# Designing a minibinder for a Kosakonia stress response protein

Target sequence: MVTLYVQLYKNRMIVRNLATQQQVSGHQPFSNQRIIVADFFLAEKLLRDLILKVAPRSFWHALPGAGKLAILAHALEMNEGGLSAVEERAIMEMTFGAAYGRCRAPYVIANPAPLSDPQVLDALQQAKKPKPPGNNNPTIIS

Starting binder: MREVERLFMVISLALYGIDPITKEEYEAIKELFESNKEIFKKYKKYYKTVIKLFEQGEIIVAELEKEEEEQ

Predicted starting complex, target first:
């Protein structure tokens, strides 16, 4: 299984391939003052470009099973008090799209410090279930 | 799936995935919409629908604030 660690900072991303230890970073103005992923498709395009640099499409033919990536996405800035639910959903959706849908639902975290490679693997192992839903019932509307 | 559909799903699930929605969460959802408004404007049906969802959200948030003041 090829595992990617995605670090999200204000207007900056770092993507690390744990299988090869290759790491790349990039900058685009995708954040604003309130939310880390504001320009959704700009963020997705940057992430896709970085993923392809550390995990070229030729790698994907060698993946067992359905050719899926394992991705941990980690917001390291603009996360005071944790991520909002919409930010978690946006990060999950952009990461899934950036990987061309060739990953299971990405796991999203907002811990204050970057994780080591063993910590990334442990976090993904512990998170075998989907990210928590916000609420399963619709908001009451009168 | 079209780009507008993907973002519409993110916004709509956020608006209806939390019960009750907080003011802070609602404002973050609005910020995501405003930051990507141009893609919605290209698709009139999705634009009208998302505006209607925000109108409903304004009512819900206003009602929650009123209930807090009455307690």
């Amino acid at each position: 299984m090829v595992t990617l660690y995605v670090q999200l900072y204000k207007n900056r991303m770092i993507v690390r391939n744990l299988a090869t230890q290759q790491q790349v970073s990039g900058h685009q103005p995708f954040s604003n003052q309130r939310i880390i992923v504001a320009d959704f498709f700009l963020a997705e395009k940057l992430l896709r470009d970085l993923i392809l640099k550390v995990a070229p499409r030729s790698f994907w033919h060698a993946l067992p099973g359905a050719g899926k990536l394992a991705i941990l996405a980690h917001a390291l800035e603009m996360n005071e008090g944790g991520l909002s639910a919409v930010e978690e959903r946006a990060i999950m959706e952009m990461t899934f799209g950036a990987a061309y849908g060739r990953c299971r639902a990405p796991y999203v975290i907002a811990n204050p410090a970057p994780l080591s490679d063993p910590q990334v693997l442990d976090a993904l192992q512990q998170a075998k279930k989907p990210k928590p839903p916000g609420n399963n019932n619709p908001t009451i509307i009168s | 799936m079209r780009e507008v559909e993907r973002l519409f799903m993110v916004i709509s699930l956020a608006l209806y995935g939390i019960d009750p929605i907080t003011k802070e969460e609602y404002e973050a959802i609005k910020e995501l919409f405003e930051s990507n408004k141009e893609i919605f404007k290209k698709y009139k049906k999705y634009y009208k629908t998302v505006i209607k969802l925000f109108e409903q959200g304004e009512i819900i948030v206003a009602e929650l604030e009123k209930e807090e003041e009455e307690q």

All structures here, and all verdicts on whether binding goes up, goes down or holds steady, are computed rather than measured.

## Helix 2 and the target's N32–D39 loop

Q: Trial 1 puts E31Q and N36D into the starting binder, the first baseline. What happens?

A: Computed binding goes down sharply. In the baseline, binder E31 hydrogen-bonds to target N32, and binder N36 to the backbone of target A38 and F40. The variant has no reliable pose. Aspartate cannot donate hydrogen bonds as asparagine does, which may matter, but either substitution could be responsible.

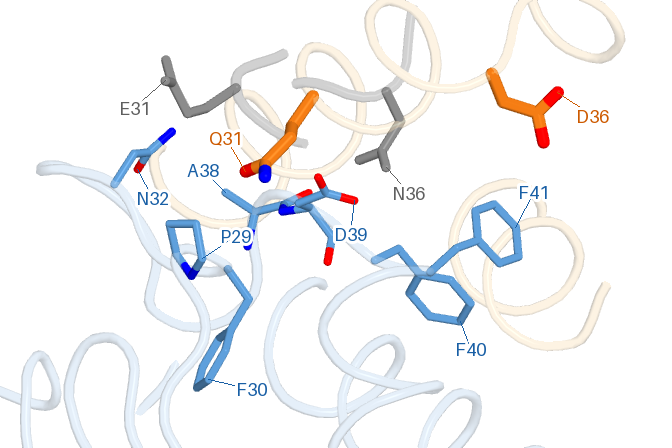
E31Q and N36D overlaid on the baseline pose, with old side chains gray, new ones orange and target residues, including N32, A38 and F40, blue. Each close-up shows one of several predicted models, with close polar atoms joined by dashes; only those that persist from model to model count as bonds in the text.

Q: How do E3F, L13K and E31N fare in trial 2?

A: Predicted binding falls steeply. The original side chains touch target F41, R89 and the N32 loop, respectively, while the new ones cannot be placed with confidence. One possible cost is repulsion between the lysine and target R89.

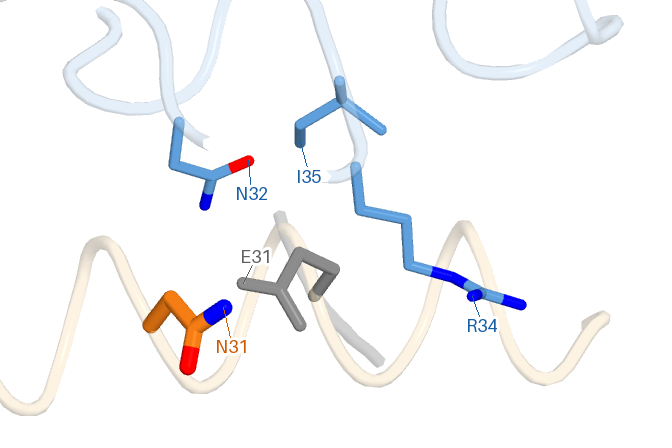
E31N overlaid on the baseline pose near target N32, R34 and I35.

Q: What follows from D19T and E31Y in trial 3?

A: Computed binding goes far down. Binder D19 has no lasting target contact, whereas E31 rests against target N32, R34 and I35. Tyrosine may be too bulky there, though the variant gives no dependable structure to check.

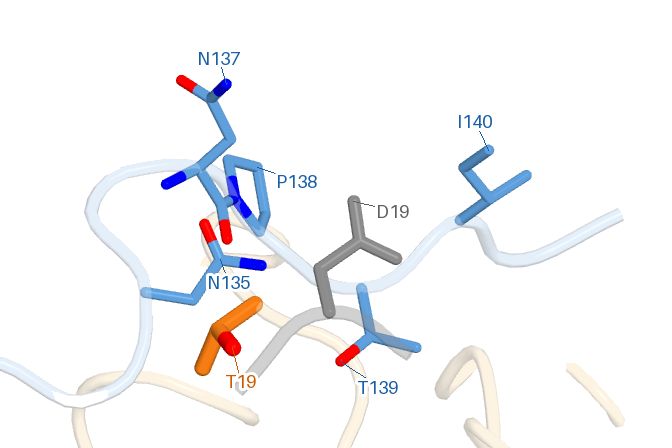
D19T overlaid on the baseline pose, with target N137, P138 and T139.

## Both helices and the target's S84–E93 stretch

Q: Trial 4 pairs V10I with E31S. Which way does it go?

A: Computed binding goes up, and both substitutions enter the baseline. Binder I10 keeps target R89 and E93 and exchanges A90 for F40, suggesting that its extra carbon helps it reach the ring. Binder S31 preserves the hydrogen bond to target N32. Binder L13 and I18 lose their contacts, and neither substitution can be credited alone.

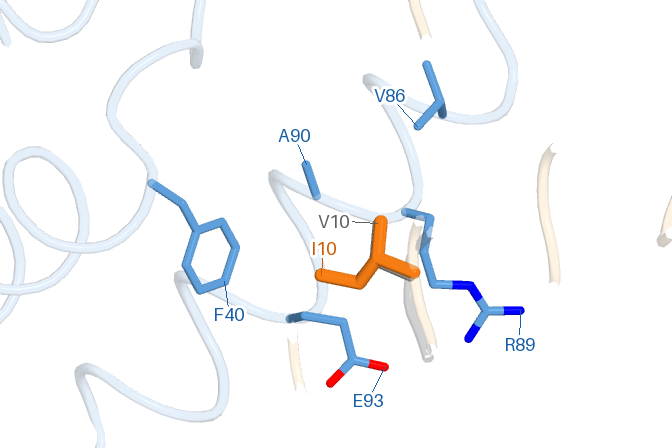
V10I among target F40, R89, A90 and E93.

Q: What do E3K and E67L do in trial 5?

A: Predicted binding holds steady, so the baseline stays. Binder K3 lies against target F41 as glutamate does, probably because both offer a hydrocarbon stem. Binder position 67 makes no stable contact either way.

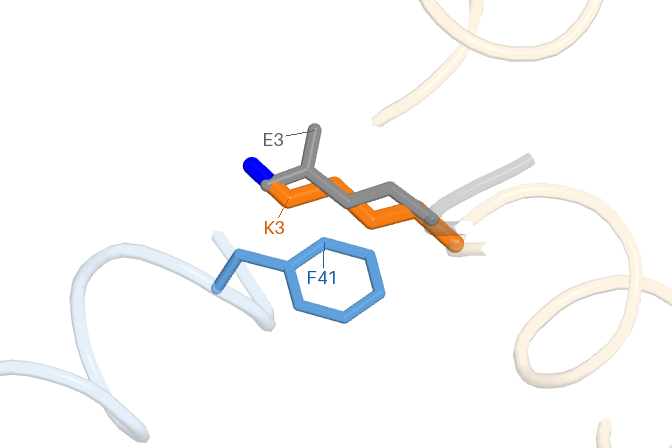
E3K beside target F41.

Q: And E24K with A28D, in trial 6?

A: Computed binding is about level, and neither is kept. Binder K24 only grazes the target, as A28 does in the baseline. D28 adds a salt bridge to target R34 and a hydrogen bond to S84, but the target's negative E87 is close and may cancel the benefit.

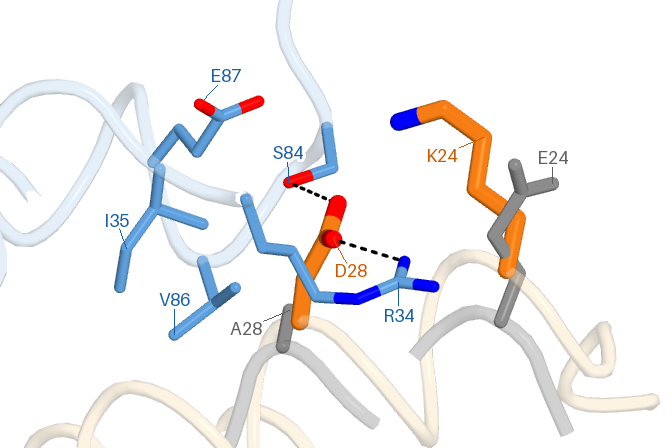
A28D and E24K near target R34, S84 and E87.

Q: Trial 7 combines E3V, I10H and L32V. What results?

A: Predicted binding drops heavily. Baseline I10 meets target F40, R89 and E93, and binder L32 meets target I35. No trustworthy pose emerges for the variant, but a polar histidine and a shorter valine could both weaken this packing.

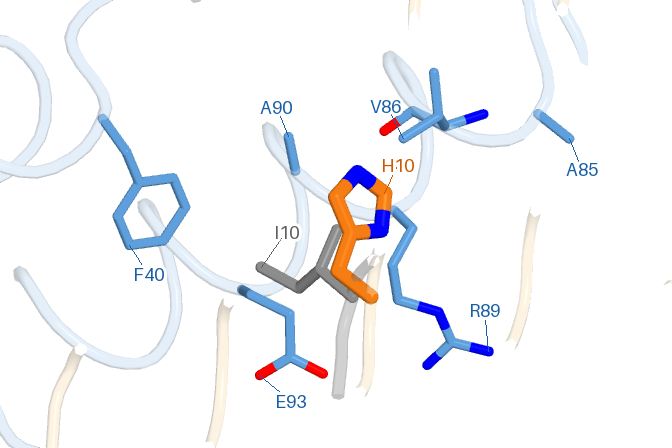
I10H overlaid on the baseline pose near target F40, R89 and E93.

## The target backbone at A38 and F40

Q: How does the design respond to S35Y and N36F in trial 8?

A: Modelled binding goes down a long way. Binder S35 hydrogen-bonds to target N32, and binder N36 to the target backbone. The variant's placement is uncertain, but phenylalanine's side chain cannot make such bonds, and both rings may crowd the loop.

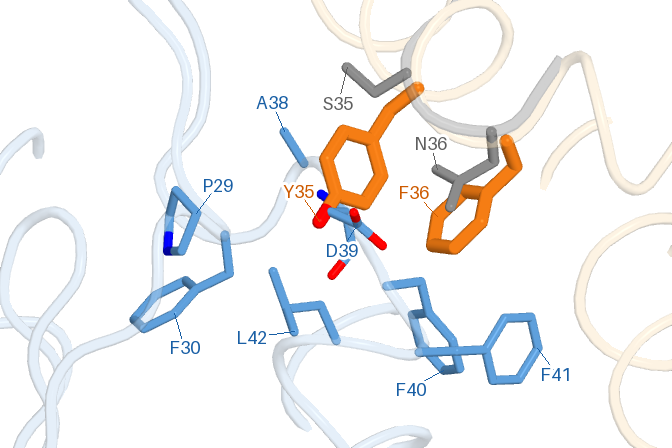
S35Y and N36F overlaid on the baseline pose near target A38, D39 and F40.

Q: What comes of E3M, E27R and N36D in trial 9?

A: The result is a large loss of computed binding. No convincing pose is found. Binder E27 lies against target R34, which could repel an arginine. N36D again accompanies a steep fall, hinting that the amide matters, although it is not tested alone.

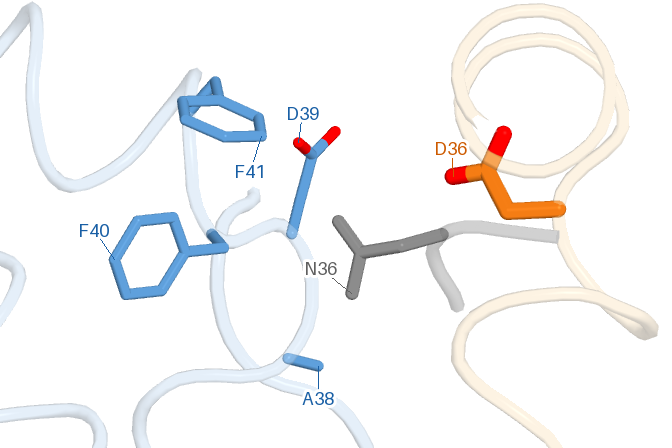
N36D overlaid on the baseline pose beside target A38, D39, F40 and F41.

## The target surface around I35, F40 and V86

Q: Trial 10 introduces L32Y and I39V. What is the effect?

A: Computed binding goes down sharply. Binder Y32 reaches target F40, V86 and A90 as well as I35, and binder V39 still touches target F41. Binder S31 loses target I35, but the contacts do not explain so large a drop. Burying tyrosine's hydroxyl among nonpolar groups may be costly.

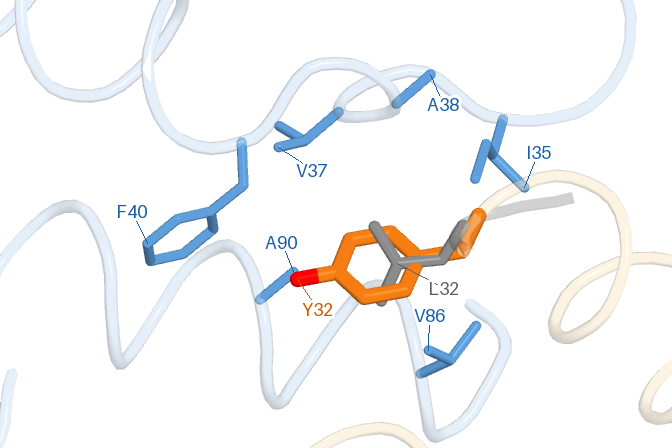
L32Y among target I35, F40, V86 and A90.

Q: Where do E3Q and I10S lead in trial 11?

A: Predicted binding ends up far lower. Binder Q3 keeps target F41 and adds E44, while binder S10 retains target R89 but loses F40 and E93. Despite some new packing elsewhere, removing hydrophobic bulk at position 10 seems the likelier cause.

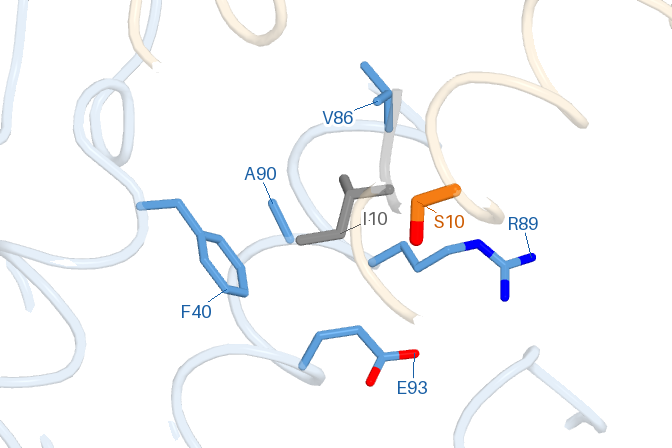
I10S near target F40, R89 and E93.

Q: What about E3R and L32V in trial 12?

A: Computed binding falls a great deal. Binder R3 still meets target F41, and binder V32 touches target V86 as well as I35, but binder S31 stops packing against target R34 and I35. Since position 3 tolerates lysine, suspicion falls on the short, branched valine.

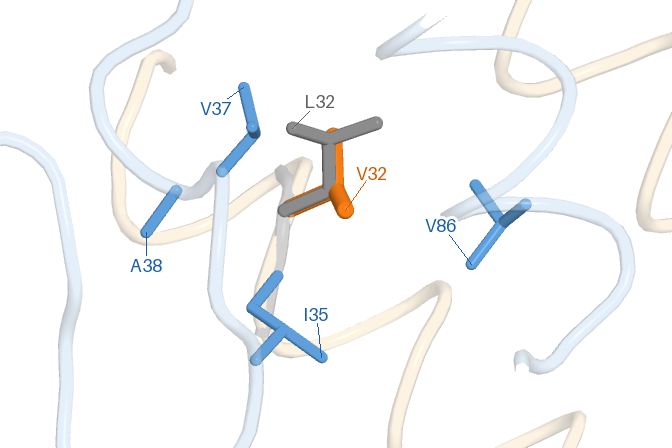
L32V beside target I35 and V86.

Q: Trial 13 makes E3I, S31Y and L32I. How does it compare?

A: Modelled binding is far below the baseline's. The variant has no clear pose, so any explanation is tentative. Tyrosine may not fit where binder S31 bonds to target N32, and isoleucine may sit against target I35 less comfortably than leucine.

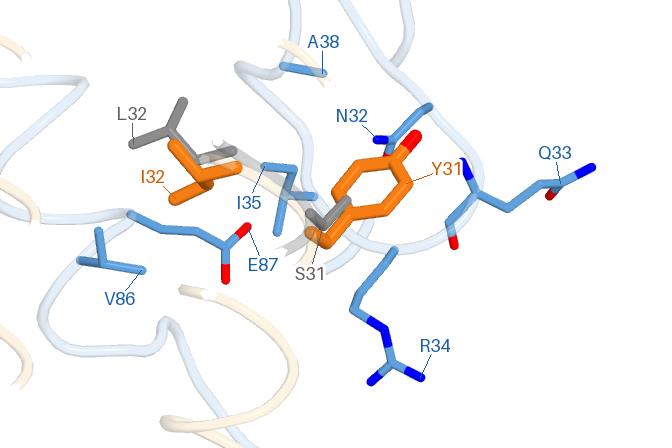
S31Y and L32I overlaid on the baseline pose near target N32, R34 and I35.

Q: What happens with A28E and S35E in trial 14?

A: Predicted binding goes down steeply. Binder A28 only brushes the target, while S35 sits against target N32 and A38. The glutamates cannot be located reliably, but they may crowd these spots or be repelled by target E87 and D39.

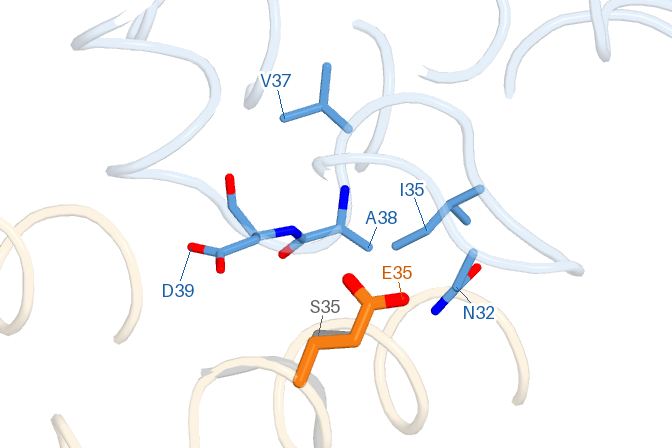
S35E overlaid on the baseline pose near target N32, A38 and D39.

Q: Trial 15 brings L32F, Q56E and G57A. What results?

A: Computed binding goes up, and all three join the baseline. Where leucine touches only target I35, binder F32 also reaches target F40, V86 and A90. Binder M9, I10 and L13 gain packing against target E93, A90 and R89, respectively, though binder S31 loses target I35.

Binder positions 56 and 57 have no persistent target contact before or after, so F32 is the likeliest contributor, although it is not isolated. It meets the same residues as tyrosine in trial 10, which supports the idea that the hydroxyl is a liability.

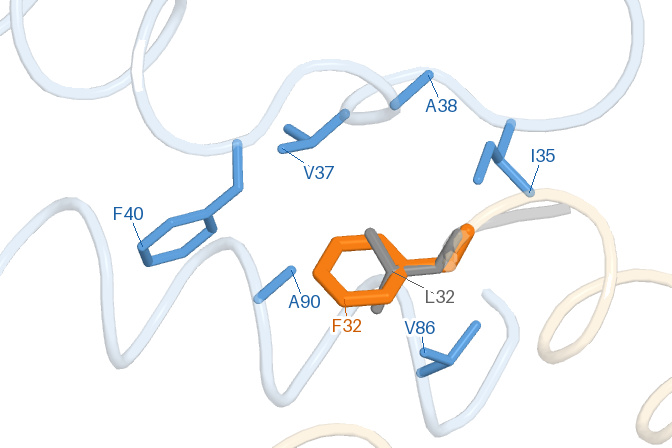
L32F among target I35, F40, V86 and A90.

## The region around target R34 and I35

Q: How do E3K and A28D fare together in trial 16?

A: Predicted binding is essentially unchanged, and the baseline stands. Binder K3 keeps target F41, and binder D28 and E24 form salt bridges with target R34. That gain may be offset because D28 lies near target E87 and binder E25 loses its hydrogen bond to the backbone of target A85.

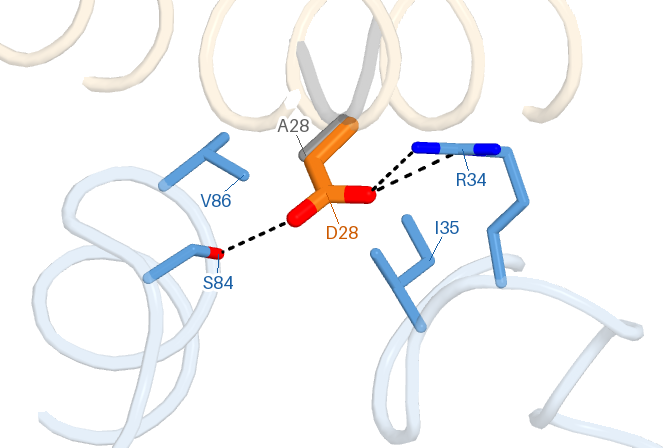
A28D beside target R34, I35, S84 and V86.

Q: What do E27D and F32V do in trial 17?

A: Computed binding goes far down, and neither is kept. Binder V32 holds target I35 and V86 but loses F40 and A90, while the shorter binder D27 scarcely reaches target R34. Binder E25 and S31 also lose contacts. An underfilled hydrophobic patch is a plausible cause, though E27D may contribute.

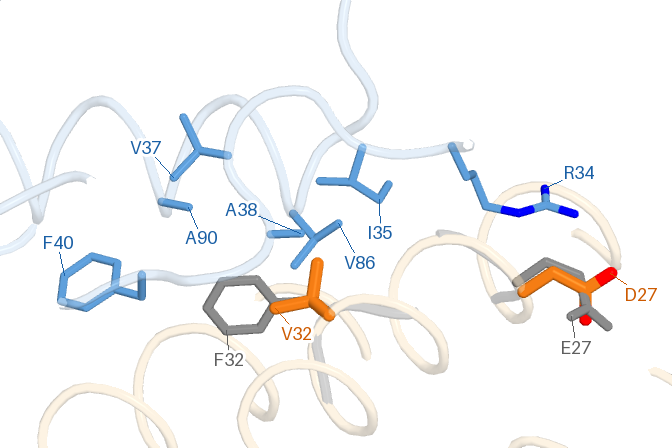
F32V and E27D near target R34, I35, F40 and A90.

## The whole interface

The best design comes from trial 15 and carries V10I, E31S, L32F, Q56E and G57A. Its predicted binding is far above the starting binder's, and its interface is modelled with confidence.

Final binder: MREVERLFMIISLALYGIDPITKEEYEAIKSFFESNKEIFKKYKKYYKTVIKLFEEAEIIVAELEKEEEEQ

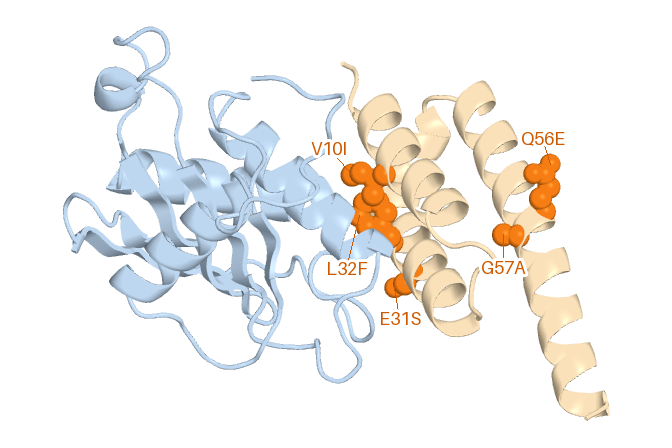
The final complex, with the target pale blue, the binder pale orange and the substituted side chains as orange spheres.

The predictions favor a hydrophobic center, with isoleucine at binder position 10 and phenylalanine at 32 both meeting target F40 and A90. Around them, nonpolar binder L7 and I39 cover target F41, and binder A14 and I29 cover target V86.

Along the target loop, they favor compact, neutral hydrogen-bonding groups: serines at binder 31 and 35 for target N32, and asparagine at 36 for the backbone of target A38 and F40. Binder R6 pairs with target E44, and binder E25 bonds to the backbone of target A85, though neither is varied. Lysine at binder position 3 and extra salt bridges to target R34 bring no net predicted gain.

Because every trial combines substitutions, the cautions are inferences. The predictions argue against polar residues at binder position 10, valine or tyrosine at 32, bulky rings at 31, 35 or 36, and negative charge at 35 or 36.